# Designing a nanobody against an ArsR family regulator

The target is a DNA-binding transcriptional regulator of the ArsR family from Actinomycetes. The site spans a pair of strands, the end of a neighboring helix and nearby loops. Every structure and binding effect described here is computed rather than measured.

Target sequence: MSVDAVLGALADPTRRELLDVLAELGQASATTLGARLPVTRQAVMKHLLVLEQAGLVSSWRAGRQVLYQVESGPLEGASRYLSGLASSWDRRLAMLKRVAEQ

Starting nanobody: QVQLVESGGGLVQAGGSLKVSCAASGRTFSSYNMAWFRQAPGKEREFVSGINRNGRTYYADSVKGRFTISRDNTKNTVSLQMDSLKPEDTAVYYCAAVSSARVMGSGPDDYAYWGQGTQVTVSS

A model of the two together, with the target as the first chain:
Amino acid sequence: MSVDAVLGALADPTRRELLDVLAELGQASATTLGARLPVTRQAVMKHLLVLEQAGLVSSWRAGRQVLYQVESGPLEGASRYLSGLASSWDRRLAMLKRVAEQ
Amino acid sequence: QVQLVESGGGLVQAGGSLKVSCAASGRTFSSYNMAWFRQAPGKEREFVSGINRNGRTYYADSVKGRFTISRDNTKNTVSLQMDSLKPEDTAVYYCAAVSSARVMGSGPDDYAYWGQGTQVTVSS
């Protein structure tokens, strides 16, 4: 899974709220999540698909029910990427300042 | 499509340990959810352990704390370390796979690809 997929999945405020609710519950069905969010169950299913494709959510079939849970690993990876980018910008700006002060 | 080959089965005394491995061939092993099932004579194939593409693990209650599933995406392998083995663990162990676009679970019908199995025998 890529940082691009993670960042794209997180760009939607509904998907971020869904992740927060799911993390609070630990594990939940789409029906349960639909009851907690101001969107249809069909919309929850579409959001869960995007989140699962980005690796931020996993699913498990328990009998006739599918249960979802959050995955922190890809989020930690995206966090490291963003921190690295910010540091790189700081180093480049510091170098430009030194050159300009010659 | 993926082909699965199990290895590492054998005879072990109760209380002993054994590691079974599953080698996967074909495209994009890293995009598959993997599981181990087992079947004792006269019984139905039952879920033992699973590991999804992100490394989250699942265990049947009967093996939790004794068995450890792991995967190595660079070697395209899934392994099951079996400790504190009991005679009740005697079975043919099967590796199973399903695309991560599908939901994995404890049912054999949740999986699309199967290995031929490897025999594990635990003597008293």

Residues are numbered sequentially along each chain, not by an antibody convention. At the start, the binder's framework Phe47 lies against target Trp60, while its CDR3 residue Val103 touches target Ser59, Trp60, Arg61 and Val66. Each trial modifies the baseline, the best design so far, and all changes are in the binder.

## CDR2 and the target's strands

Trial 1 is R53K/R56Y, a probable impairment of predicted binding. In CDR2, Arg53 grazes target Met1, Glu52 and Gln53, whereas lysine finds no lasting partner. Tyr56 lies against target Gln69 and Glu71 but cannot reproduce arginine's salt bridge to Glu71, a plausible cost.

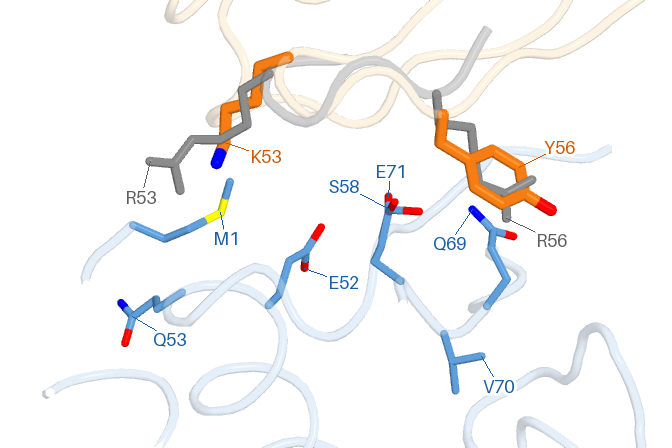
R53K/R56Y near target Met1, Glu52, Gln53, Gln69 and Glu71, with old side chains gray, new ones orange and target residues blue. Only one of the repeated predictions is pictured each time, with dashes for its possible hydrogen bonds; the text goes by what most predictions agree on, which may be fewer bonds.

In trial 2, predicted binding by the Y58F/D110G variant trails the baseline. Phe58 in CDR2 still touches target Trp60 but lacks the hydroxyl for tyrosine's hydrogen bond to Gln69. In CDR3, Gly110 gives up aspartate's salt bridge to target Arg61. Binder Asn52 also loses its hydrogen bond to target Ser58, so several polar losses may contribute.

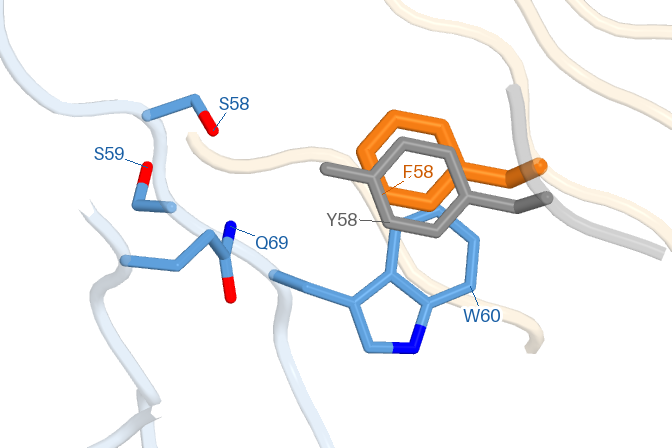
Y58F beside target Ser58, Trp60 and Gln69.

With N54A/S106W, trial 3, the binder is expected to bind far less avidly. Asn54 in CDR2 rests on target Met1, and Ser106 in CDR3 skims Trp60 and Arg61. The variant has no reliable modelled placement, so crowding by the large tryptophan is only a guess.

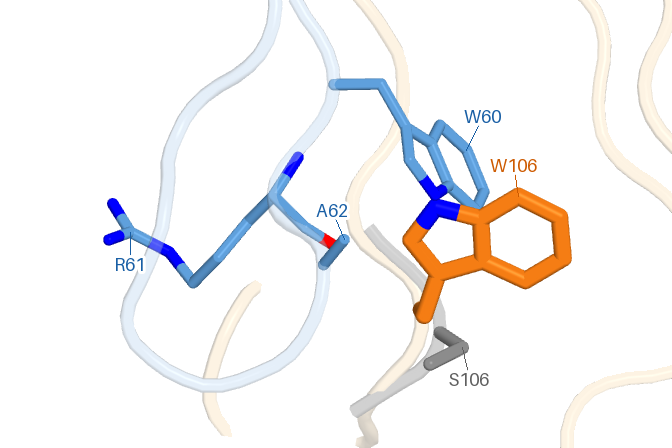
S106W overlaid on the baseline pose, near target Trp60, Arg61 and Ala62.

## The helix and both CDR loops

Trial 4, R56K/A101Y, is predicted to make the binder bind better and becomes the baseline. Lys56 keeps the salt bridge to target Glu71, though it leaves Gln69. In CDR3, Ala101 has no steady partner, whereas Tyr101 reaches Leu49 and Gln53 on the target helix.

Binder Arg53 gains a hydrogen bond to target Gln53, and binder Asn54 bonds to the Glu52 backbone and touches Gly55, while binder Asn52 loses its bond to Ser58. A ring covering exposed leucine is an attractive explanation, but neither change is tested alone.

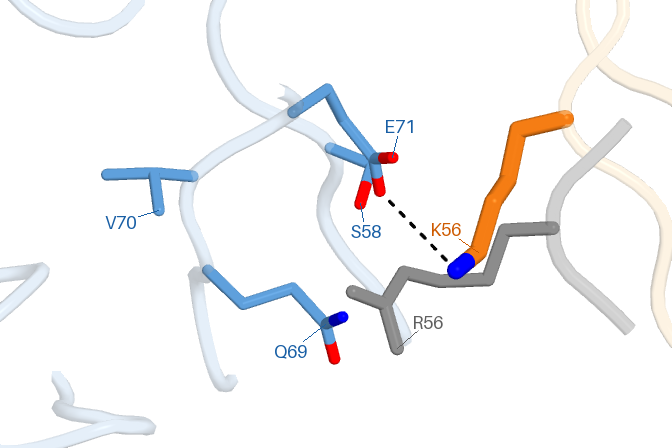
R56K beside target Ser58, Gln69 and Glu71.

Trial 5, M104E/D110Q, is a probable large impairment, with no dependable computed pose. In the baseline, Met104 in CDR3 lies on target Trp60 and pairs backbone to backbone with Arg61, while Asp110 attracts Arg61's charge. Putting a carboxylate against the indole and neutralizing the salt bridge could both hurt.

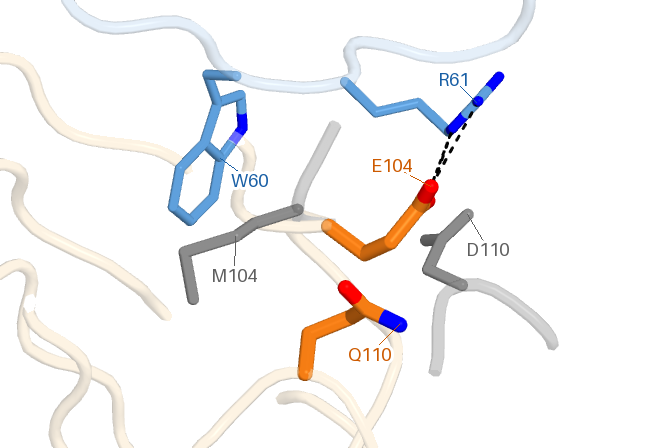
M104E/D110Q with target Trp60 and Arg61.

In trial 6, modelled binding by N54H/D110W falls short of the baseline. His54 keeps asparagine's contacts with target Glu52 and Gly55, adding Met1 and a hydrogen bond to the Gln53 backbone. Trp110 merely rests against target Arg61, and binder Tyr101 leaves Leu49. Losing that contact and the salt bridge may outweigh the gains.

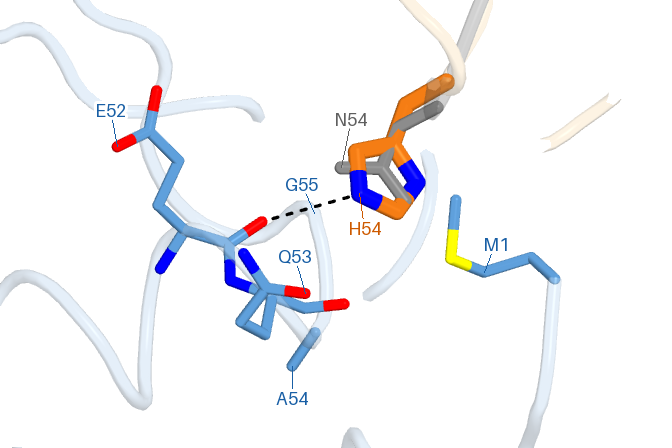
N54H among target Met1, Glu52, Gln53 and Gly55.

With N52V/G105I, trial 7, the binder may well bind far less avidly, and no trustworthy pose is predicted. Asn52 in CDR2 only brushes target Ser58, as Gly105 in CDR3 does Trp60 and Arg61. Such light contacts explain little, though branched side chains might crowd the interface or distort the loops.

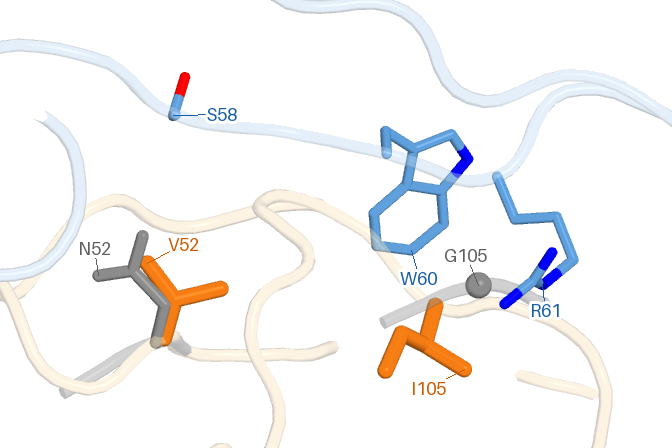
N52V/G105I overlaid on the baseline pose, near target Ser58, Trp60 and Arg61.

Trial 8, N54Y/S100E, makes predicted binding much worse. Tyr54 trades asparagine's Gly55 contact for packing on target Glu52 and Gln53, hydrogen bonding to both backbones. Glu100 in CDR3 loses the backbone hydrogen bond that serine makes to target Gln53.

Binder Lys56 gains contact with target Ser58, but binder Arg53 loses its bond to Gln53 and Tyr101 leaves the helix. A new negative charge near target Glu52 might contribute to this loosening.

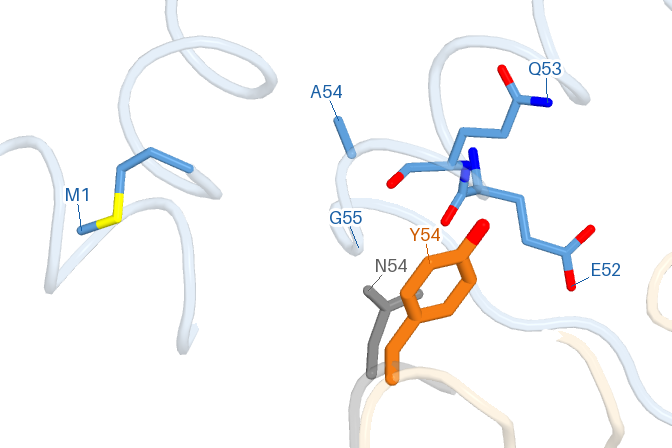
N54Y near target Met1, Glu52, Gln53 and Gly55.

## Around target Trp60

Trial 9, Y58W, is a probable improvement in computed binding and is carried forward. In this baseline, Tyr58 touches target Trp60 and hydrogen bonds to the Ser59 backbone. Tryptophan gives up that bond but covers both Ser58 and Trp60. The change stands alone, suggesting that a broader ring is worth more here than the hydroxyl.

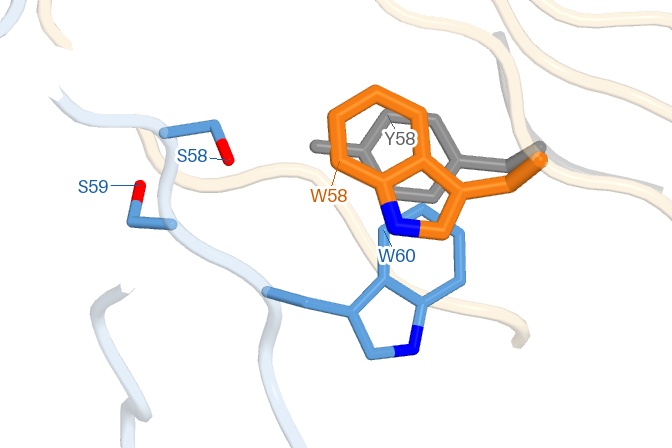
Y58W against target Ser58, Ser59 and Trp60.

In trial 10, predicted binding by N54Y/Y101P lags behind the baseline. Tyr54 touches target Met1, Glu52 and Gln53, without asparagine's Gly55 contact or bond to the Glu52 backbone. Pro101 abandons target Leu49 and Gln53, and neighboring binder Ser100 loses its bond to Gln53. Extra packing of binder Asp110 on Arg61 apparently cannot offset the lost helix contacts.

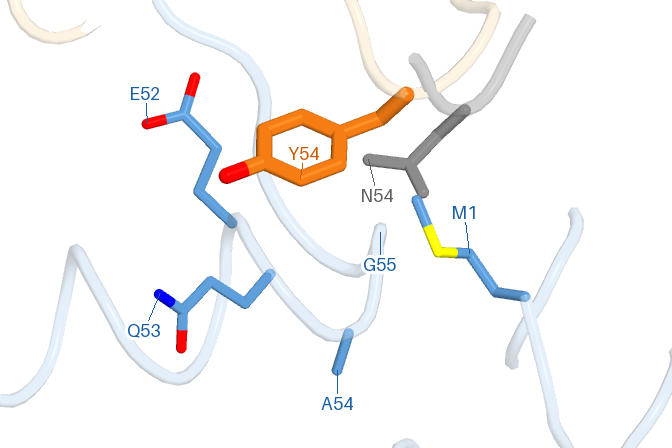
N54Y beside target Met1, Glu52, Gln53 and Gly55.

With S106I/Y111R, trial 11, the binder is expected to hold the target far less tightly. Both original CDR3 residues only graze target Trp60, and the variant cannot be placed with confidence. The contacts leave this unexplained, although both residues might support the loop's shape.

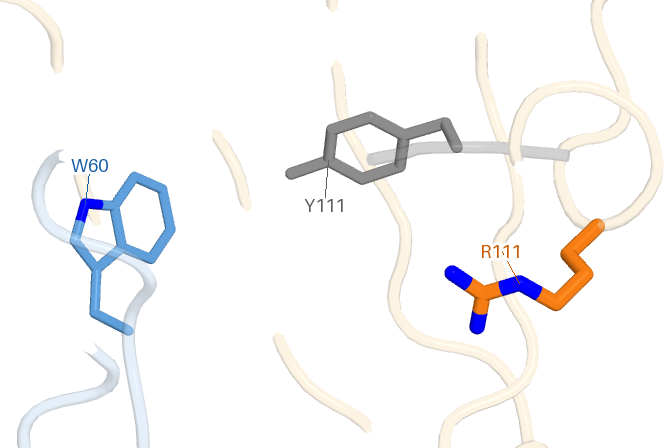
Y111R overlaid on the baseline pose, beside target Trp60.

Trial 12, D110F/Y111F, makes predicted binding far worse, again without a reliable pose. Phe110 cannot form aspartate's salt bridge to target Arg61, and Phe111 removes a hydroxyl from a residue at the fringe of Trp60. The lost charge is the likelier cause, since every replacement of Asp110 accompanies a decline, though always alongside another change.

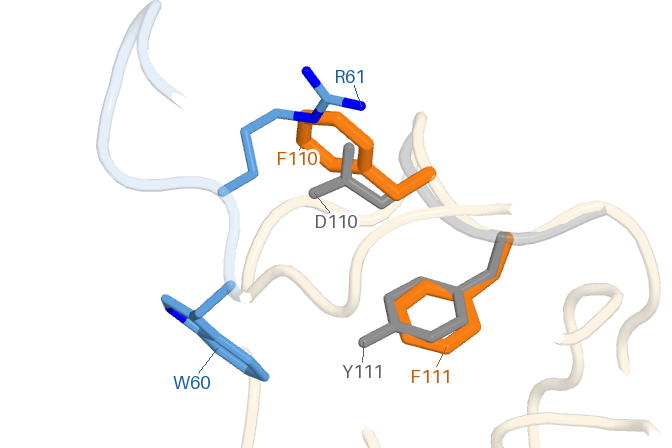
D110F/Y111F overlaid on the baseline pose, near target Trp60 and Arg61.

## The Met1 patch and the CDR3 contacts

Trial 13, R53F/N54F, is a probable improvement in modelled binding, and both changes join the baseline. Phe53 exchanges arginine's hydrogen bond to the target Gln53 backbone for packing on Met1, Glu52 and Gln53. Phe54 drops asparagine's bond to the Glu52 backbone, keeps Met1 and Gly55, and extends to Ser58 and Glu71.

The rings plausibly bury methionine and the carbon portions of polar side chains. Tyr54 accompanies declines and favors the helix instead, so either its hydroxyl or its partner changes may matter.

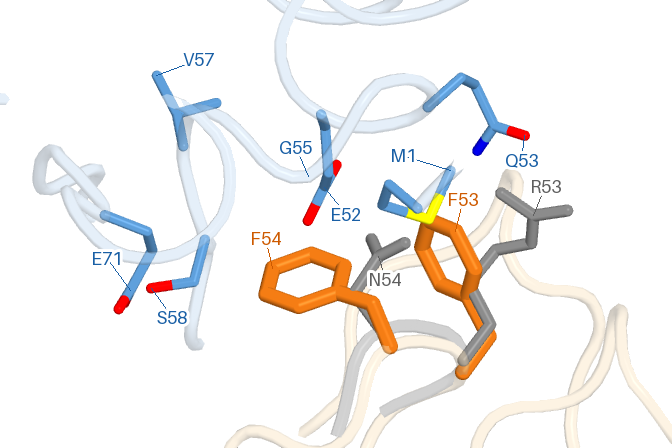
R53F/N54F among target Met1, Glu52, Gln53, Gly55, Ser58 and Glu71.

In trial 14, predicted binding by F53R/W58Y, a double reversion, trails the baseline. Arg53 hydrogen bonds to target Gln53 in place of the ring's wider packing, and Tyr58 keeps Trp60 but loses Ser58. Binder Phe54 shifts from Ser58 and Glu71 toward Gln53, while Lys56 picks up Ser58. The result agrees with the isolated benefit of Trp58, leaving Phe53's share uncertain.

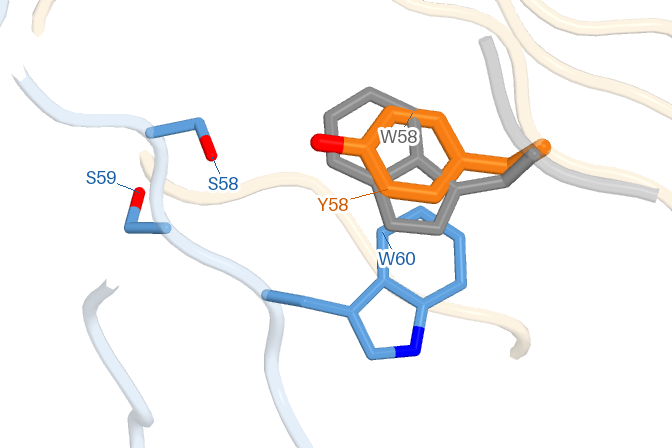
W58Y beside target Ser58, Ser59 and Trp60.

With F53R/G105D, trial 15, the binder may well bind much more weakly, and no dependable pose is computed. The ring on target Met1, Glu52 and Gln53 is removed, and aspartate replaces a glycine skimming Trp60 and Arg61. Earlier baselines tolerate Arg53, so suspicion falls on position 105, which may need glycine's small size or flexibility.

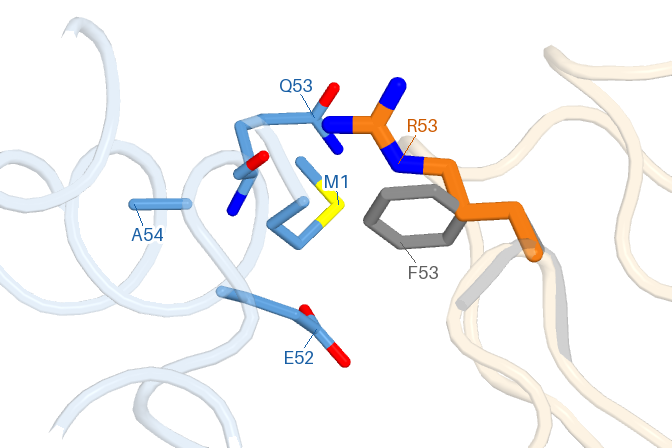
F53R overlaid on the baseline pose, near target Met1, Glu52 and Gln53.

Trial 16, F54D/M104K, is predicted to make binding much worse, with no credible placement. Both changes put charges where nonpolar side chains sit. Asp54 would lose the ring's packing and could be repelled by target Glu71, while Lys104 may suit target Trp60 less well than methionine.

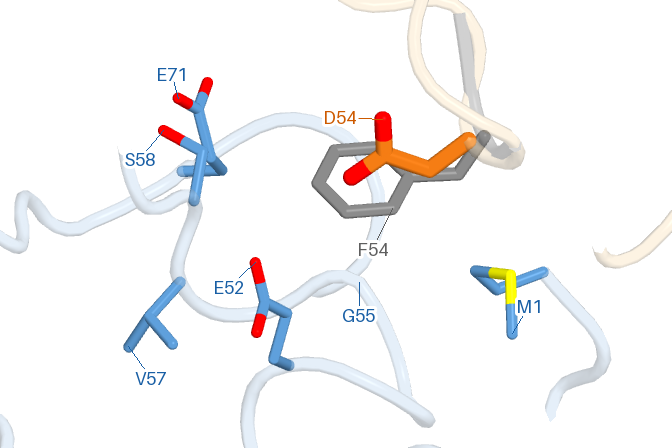
F54D overlaid on the baseline pose, near target Met1, Glu52, Gly55, Ser58 and Glu71.

Trial 17, F54S/M104W, is a probable large impairment of predicted binding. Ser54 replaces broad packing with a hydrogen bond to target Glu71. Trp104 keeps methionine's contacts with target Trp60 and Arg61 and adds a bond to the Ser59 backbone.

Binder Phe53 leaves Met1, Glu52 and Gln53 for Glu71, to which binder Asn52 now bonds, and Tyr101 gains Glu52. The new contacts apparently do not compensate for displacing CDR2 from its patch.

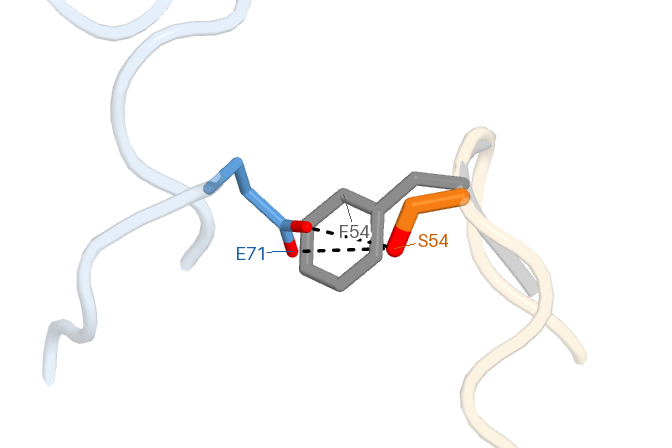
F54S beside target Glu71, with the old binder overlaid on the new pose.

In trial 18, predicted binding by Y101F resembles that of the baseline, which keeps Tyr101. Either ring lies on target Leu49 and Gln53, so the hydroxyl appears dispensable.

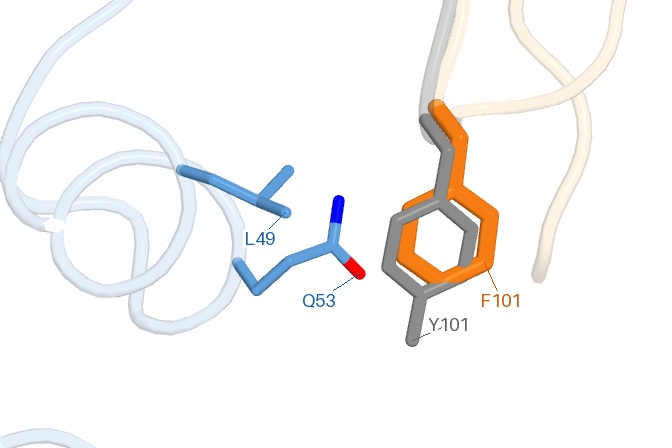
Y101F against target Leu49 and Gln53.

## What the target asks of a binder

The best design is that of trial 13, carrying R53F/N54F/R56K/Y58W/A101Y. Its modelled interface is confident, and it is predicted to bind far better than the start.

Final sequence: QVQLVESGGGLVQAGGSLKVSCAASGRTFSSYNMAWFRQAPGKEREFVSGINFFGKTWYADSVKGRFTISRDNTKNTVSLQMDSLKPEDTAVYYCAAVSSYRVMGSGPDDYAYWGQGTQVTVSS

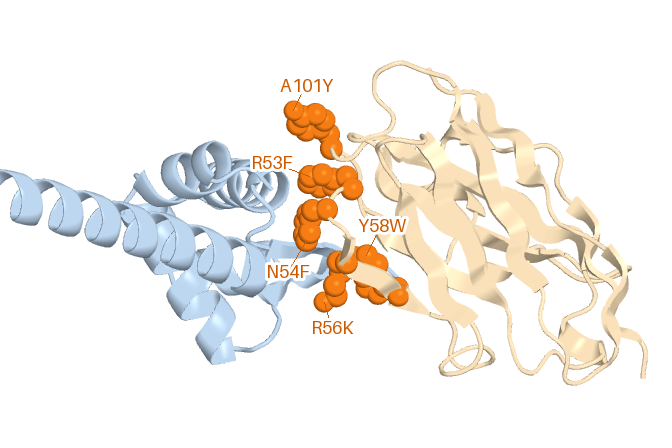
The final complex, with the target pale blue, the binder pale orange and side chains that differ from the start as orange spheres.

The predictions favor nonpolar cover around target Trp60 from binder Phe47, Trp58, Val103 and Met104, with tryptophan preferred to tyrosine at 58. They favor phenylalanines at binder positions 53 and 54 over target Met1 and its neighbors, and tyrosine or phenylalanine at 101 against Leu49 and Gln53. Complementary charges complete the interface, with binder Lys56 facing target Glu71 and binder Asp110 facing Arg61. Binder residues 100 and 104 add backbone hydrogen bonds.

The predictions disfavor breaking those salt bridges, placing charge at binder positions 100 or 104, shrinking 54, and removing the ring at 101. They also argue against enlarging Gly105 or Ser106, or altering Asn52 or Tyr111, despite their light contacts. All these cautions come from paired changes, so each is less certain than the preference for Trp58.